# Fitting an antibody to an acidic, loop-rich surface

How do you hold on to a surface made largely of loops, where acidic side chains sit among small hydrophobic ones? A carboxylate is comfortable in water, so a binder that covers it must offer something in exchange, while also fitting the greasy patches next door. That is the problem posed by our target, a Dickkopf N-terminal cysteine-rich domain-containing protein from a Myxococcota bacterium.

Here is the target: MRARTLLLLLLLSWTGCTEPNPRYDPLYVPPCEVGALKCGDAPEHLMVCLNEGEDPTWQVQKVCWDGTICAGAWCGPDTVLACALPTDCTGQGEVCTAVTDSDSSIGTYCIPSPVPAGRQPGQACSRNEECQSGWCFRRTCFMPCELSEQCPFEETCENLNVTVDHVQATIRGCVIP

And here is the starting antibody Fv: VH: EVQLQQSGAELVKPGASVKLSCTASGFTSTKDTFHWVKQRPEQGLEWIGRIYPNYGSAKYDPKFQGKATITADTSSNSAYLQLSSLTSEDTAVYYCSRKPIRSPLEYWGQGTLVTVSA VL: DIQMTQSPSSLSASLGGKVTITCKASQDINNVLAWYQHKPGKGPRLLIHYASRLQPGIPSRFSGSGSGRDYSFSISNLEPEDIATYYCLQNYGYYTFGGGTKLEIK

The two are predicted to dock like this:
Amino acid sequence: MRARTLLLLLLLSWTGCTEPNPRYDPLYVPPCEVGALKCGDAPEHLMVCLNEGEDPTWQVQKVCWDGTICAGAWCGPDTVLACALPTDCTGQGEVCTAVTDSDSSIGTYCIPSPVPAGRQPGQACSRNEECQSGWCFRRTCFMPCELSEQCPFEETCENLNVTVDHVQATIRGCVIP
Amino acid sequence: EVQLQQSGAELVKPGASVKLSCTASGFTSTKDTFHWVKQRPEQGLEWIGRIYPNYGSAKYDPKFQGKATITADTSSNSAYLQLSSLTSEDTAVYYCSRKPIRSPLEYWGQGTLVTVSA
Amino acid sequence: DIQMTQSPSSLSASLGGKVTITCKASQDINNVLAWYQHKPGKGPRLLIHYASRLQPGIPSRFSGSGSGRDYSFSISNLEPEDIATYYCLQNYGYYTFGGGTKLEIK
Repeated sequence: MRARTLLLLLLLSWTGCTEPNPRYDPLYVPPCEVGALKCGDAPEHLMVCLNEGEDPTWQVQKVCWDGTICAGAWCGPDTVLACALPTDCTGQGEVCTAVTDSDSSIGTYCIPSPVPAGRQPGQACSRNEECQSGWCFRRTCFMPCELSEQCPFEETCENLNVTVDHVQATIRGCVIP
Repeated sequence: EVQLQQSGAELVKPGASVKLSCTASGFTSTKDTFHWVKQRPEQGLEWIGRIYPNYGSAKYDPKFQGKATITADTSSNSAYLQLSSLTSEDTAVYYCSRKPIRSPLEYWGQGTLVTVSA
Repeated sequence: DIQMTQSPSSLSASLGGKVTITCKASQDINNVLAWYQHKPGKGPRLLIHYASRLQPGIPSRFSGSGSGRDYSFSISNLEPEDIATYYCLQNYGYYTFGGGTKLEIK
């Protein structure tokens, strides 16, 4: 009792001097990453993670303009063409890219490029906002494919495990060696 | 497959209200919408508005704001169009349609005739 | 906001012939346009979406084309069953139907 009681008091004393601040707890996992974007439960809501209190929370960044809905990190029409290859998309400034097609699945659709001045599908990248497709997967601006022959620059068509709007799926895309 | 059944024809007096129904059978998603479309005799089709049933949010063409009220009941997979303060201008066939997210308006009901007559 | 101007308002053509209907949008709608066939007593029937994509089960004599603000719809080898009113529908921003084209076959 005396030896264990002394050890317990020393442990409590030591932890008392370094009492964790919830903001500095190394095991703390925030509810969301500040600056992250997603679609809300309301299809016309584009959400952003903001720190306006003790913890970051999802807030409405904007309501998509009349007749459009959230598709990943952008607003666009709620009727679009499903695509398998970039050449399936013939609208001006369109890309074939990944968006959610339900609460639990991801498809590829012809949409207006979220980043029109971005890098072409299949080019190297480090961030999503660099890519015309709006996604940088495995250091490659997302470019959907069925076979490696469809990929540029000696890239191969691989299965990609991706997260779009908190939905996880496997899609096929070109990957830089 | 989605199938839509609309309520029967209505004969109503000016100044009254009417509530039309549309029931879908088949698969549903939380992001599917119901749409209502009007066609007056010898006139074209006009979009009235839409509702997200599981969210409960309705949007309307400005021409129908105040005239039309769209509601939904997810338990019966149904949508409703209420038309208020009826006039002869409201005499029309009213169609419902169901739209999966990202898809076109492919599925349509048979139409409901509303006749406003003194 | 987006207006759709559909021309002509009516057509008369012979069996086996070809007709073309046009729709012009008040702004770019980037191919987010569908074509419908409508017959009395029935709901509209979707023929074409995304300006040019034929729906499953629709005969290949129906076709669509166009881009930006200018779109066309054609029926070749006209059959008696093609007697109907045809509509374009934009859904780039909400939903706007064209005024319709009533097709008669003489």

Numbering runs sequentially along each chain, and I label antibody residues heavy or light. Every structure and outcome here is computed, and none is measured.

At the start, heavy CDR3 and the light chain gather around the target's Asp78, Thr79 and Val80. Heavy CDR2 meets its Ala42 and Pro43, and light CDR1 and CDR2 reach its Glu94. Each round edits the best design so far and is judged against it.

## Light Arg53Tyr

Light Arg53Tyr comes out about level in the prediction. Both side chains rest against the target's Leu81 and hydrogen bond to the backbone of its Asp88, so the positive charge seems dispensable. With nothing gained, arginine stays.

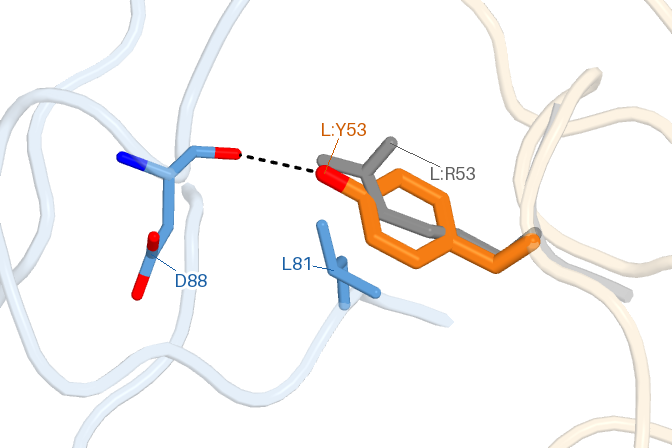
Light Arg53Tyr beside target Leu81 and Asp88, with the old side chain gray, the new one orange and target residues blue. The close-ups each come from a single predicted structure, whose polar contacts are dashed; only those that persist from model to model count as bonds in the text.

## Heavy Tyr55Asp

With heavy Tyr55Asp, the design falls far behind in the prediction. The tyrosine lies against the target's Ala42, whereas the aspartate variant cannot be placed reliably on the target. Losing the ring and bringing a negative charge near the target's Asp41 could both contribute.

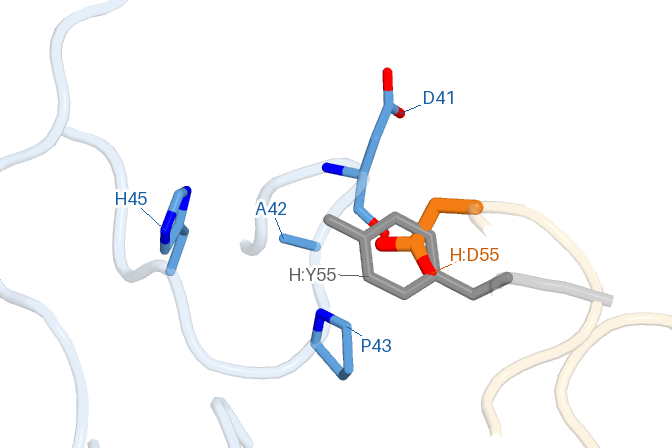
Heavy Tyr55Asp with target Asp41, Ala42, Pro43 and His45.

## Light Asn30Ser

Light Asn30Ser comes out behind in the prediction. In CDR1, the asparagine touches the target's Gly91 and hydrogen bonds to its Glu94 and the backbone of its Gln92. Serine keeps no consistent contact, probably because it is too short.

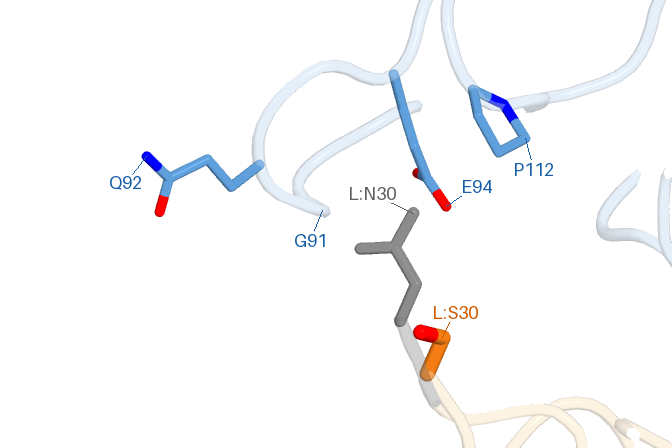
Light Asn30Ser with target Gly91, Gln92 and Glu94.

## Heavy Tyr52Ala

The prediction puts heavy Tyr52Ala behind. Alanine still touches the target's Pro43, as tyrosine does, and neighbouring heavy Tyr55 and Ser57 gain hydrogen bonds. But heavy Arg50 loses its salt bridge to the target's Asp78, and a methyl group presumably covers the proline less well than a ring.

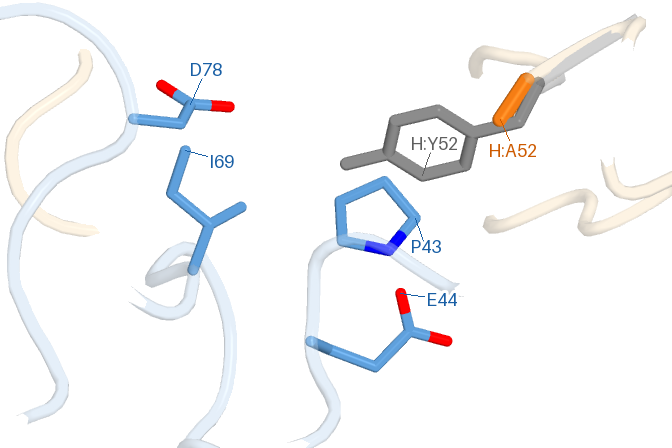
Heavy Tyr52Ala with target Pro43, Glu44, Ile69 and Asp78.

## Light Tyr94Pro

Light Tyr94Pro comes out ahead in the prediction and becomes the best design so far. In CDR3, the tyrosine hydrogen bonds to the target's Asp66 and touches both that residue and Gly67. Proline merely rests against Asp66.

Elsewhere, heavy Lys31 meets the target's Pro43, and heavy Tyr55 bonds to the backbone of its Asp41. Heavy Thr30 and Ser103 lose hydrogen bonds, and heavy Arg50 loses its salt bridge. These contacts offer no clear explanation, though proline may steady its loop in a useful shape.

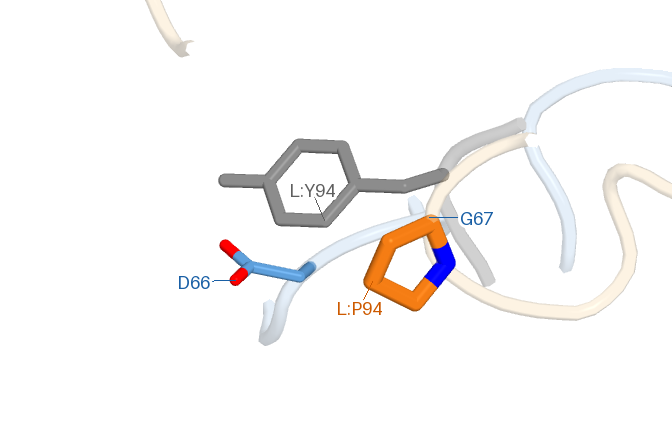
Light Tyr94Pro with target Asp66 and Gly67.

## Heavy Pro104Gly

Heavy Pro104Gly lands far behind in the prediction. Proline sits against the target's Thr79, and with glycine no convincing complex emerges. Glycine removes both a packing surface and a backbone restraint, so heavy CDR3 may no longer hold its shape.

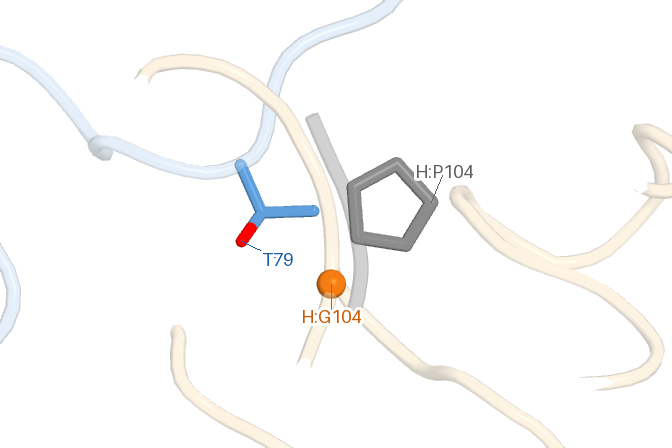
Heavy Pro104Gly with target Thr79.

## Light Tyr50Phe

For light Tyr50Phe, the prediction is a large step back. This CDR2 tyrosine lies against the target's Leu81 and Glu94, hydrogen bonding to Glu94 and the Gly91 backbone. Phenylalanine touches the target's Val80 and Leu81 but makes neither bond, and light Asn31 and Arg53 lose bonds too. Only a hydroxyl is missing, which suggests that it anchors a wider polar network.

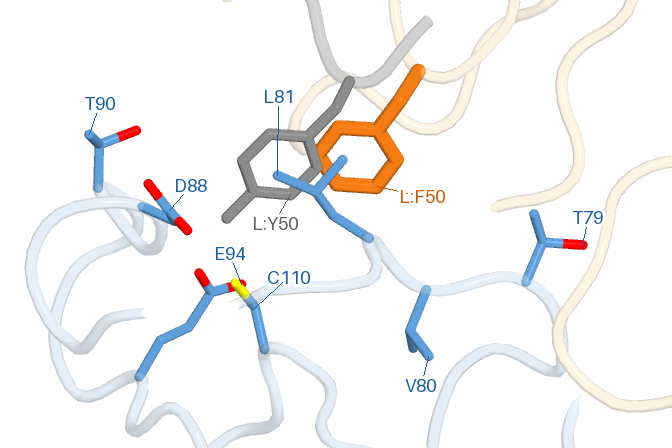
Light Tyr50Phe with target Val80, Leu81, Asp88, Thr90 and Glu94.

## Heavy Tyr55Phe and light Tyr50Leu

Together, heavy Tyr55Phe and light Tyr50Leu come out behind in the prediction. Heavy Phe55 still covers the target's Asp41, Ala42 and Pro43, but loses the bond to the Asp41 backbone. Light Leu50 lies along the target's Thr79, Val80 and Leu81, giving up the bonds to Gly91 and Glu94. Each edit removes a hydroxyl, and we cannot divide the cost between them.

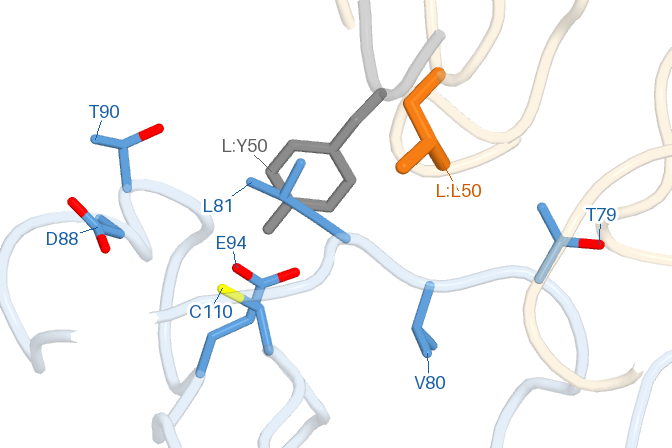
Light Tyr50Leu with target Thr79, Val80, Leu81 and Glu94.

## Light Asn30Arg

Light Asn30Arg trails in the prediction. You might expect arginine to pair with the target's Glu94, but it keeps only the bond to the Gln92 backbone, losing asparagine's contacts with Gly91 and Glu94. Light Asn31 and Tyr50 also lose hydrogen bonds. Taken with serine, this suggests that length and geometry matter more here than charge.

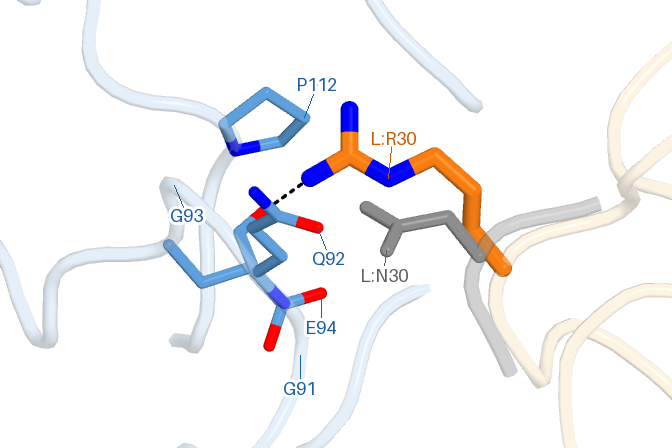
Light Asn30Arg with target Gly91, Gln92 and Glu94.

## Light Tyr50Ile

The prediction leaves light Tyr50Ile far behind. Like leucine, isoleucine contacts the target's Thr79, Val80 and Leu81 without tyrosine's bonds to Gly91 and Glu94. Light Asn30 also lets go of the target's Gly91 and Gln92. Hydrophobic contact alone apparently cannot replace what tyrosine supplies.

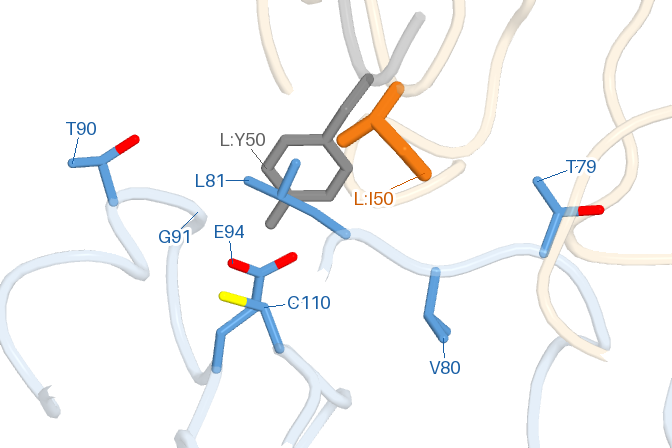
Light Tyr50Ile with target Thr79, Val80, Leu81, Gly91 and Glu94.

## Heavy Lys31Asp

Heavy Lys31Asp comes out far behind in the prediction. The CDR1 lysine touches the target's Pro43, while the aspartate variant finds no dependable binding position. With the target's Asp41 and Asp101 nearby, repulsion is a plausible cause.

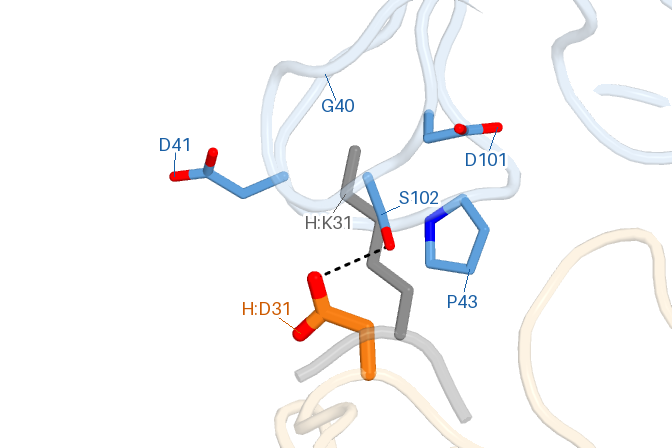
Heavy Lys31Asp with target Asp41, Pro43 and Asp101.

## Heavy Arg102Tyr and Ser103Lys

Heavy Arg102Tyr with heavy Ser103Lys moves ahead in the prediction, and we carry both edits forward. The arginine lies among the target's Ile69, Val80, Val99 and Tyr109. Tyrosine keeps those contacts and the backbone pairing with the target's Asp78 and Val80. It adds contacts with the target's Ala71 and Asp101, while giving up bonds to the Cys70 and Thr100 backbones.

Heavy Ser103 only grazes the target, whereas the lysine's backbone bonds to the target's Thr79. Heavy Ser29 also gains bonds to the target's Asp103. An aromatic ring plausibly suits this largely hydrophobic pocket, but neither edit is tested alone, so the credit belongs to the pair.

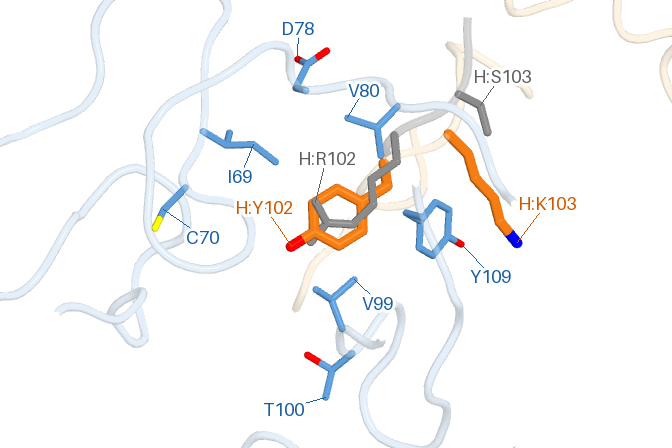
Heavy Arg102Tyr and Ser103Lys with target Ile69, Asp78, Val80, Val99 and Tyr109.

## Heavy Lys31Leu

With heavy Lys31Leu, the design drops behind in the prediction. The lysine now touches the target's Ser102, and so does leucine. However, heavy Ser29 loses a bond to the target's Asp103, and heavy Tyr55 loses its bond to the Asp41 backbone. Since a neutral replacement costs less than an acidic one, albeit in a different background, positive charge probably helps here.

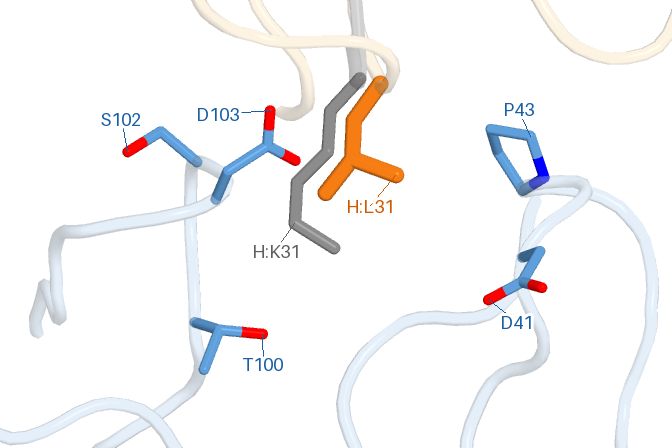
Heavy Lys31Leu with target Asp41, Ser102 and Asp103.

## Heavy Ile101Leu

Heavy Ile101Leu comes out ahead in the prediction and is kept. Isoleucine touches the target's Ile69 and Asp101, and leucine trades Ile69 for Pro43. Heavy Lys31 shifts to bond with the target's Asp41 backbone, while heavy Tyr102 gains contact with the target's Cys70 and loses its backbone bond to Asp78. Moving the side chain's branch outward may let these neighbours settle more comfortably.

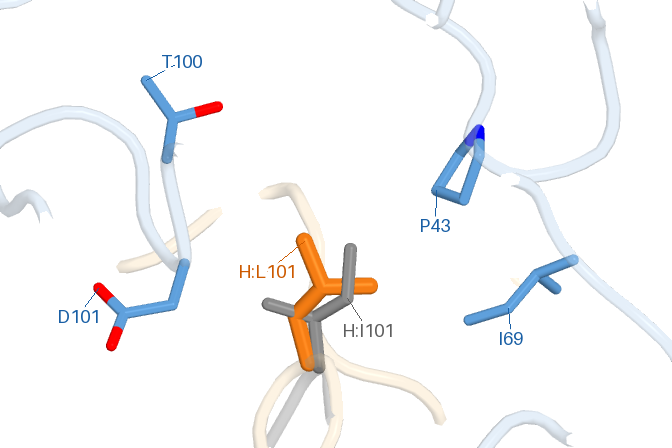
Heavy Ile101Leu with target Pro43, Ile69 and Asp101.

## What this target wants

The best design overall carries light Tyr94Pro and heavy Ile101Leu, Arg102Tyr and Ser103Lys. It comes out far ahead of the start in the prediction, with a confidently modelled interface.

Its sequence is: VH: EVQLQQSGAELVKPGASVKLSCTASGFTSTKDTFHWVKQRPEQGLEWIGRIYPNYGSAKYDPKFQGKATITADTSSNSAYLQLSSLTSEDTAVYYCSRKPLYKPLEYWGQGTLVTVSA VL: DIQMTQSPSSLSASLGGKVTITCKASQDINNVLAWYQHKPGKGPRLLIHYASRLQPGIPSRFSGSGSGRDYSFSISNLEPEDIATYYCLQNYGPYTFGGGTKLEIK

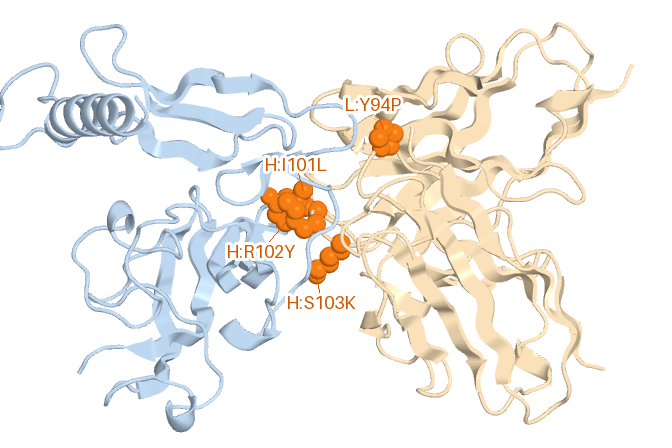
The final complex, with the target pale blue, the binder pale orange and side chains that differ from the start as orange spheres.

At the centre, the predictions favor leucine at heavy 101 and tyrosine at heavy 102, paired with lysine at heavy 103, so that a ring fills the pocket around the target's Ile69, Val80, Val99 and Tyr109. They favor proline at heavy 104 and light 94, perhaps for loop shape. Heavy Lys99 and light Asn91 and Tyr95 hydrogen bond to the target's Asp78, though no edit tests them.

Along the target's Asp41 to Pro43, the predictions favor tyrosines at heavy 52 and 55 and lysine at heavy 31. They also favor light Tyr50 and Asn30, although their bonds to the target's Glu94 are absent from the final model. Light 53 accepts arginine or tyrosine.

What they argue against is acidic side chains at heavy 31 and 55, glycine at heavy 104, and purely hydrophobic replacements for light Tyr50 or heavy Lys31.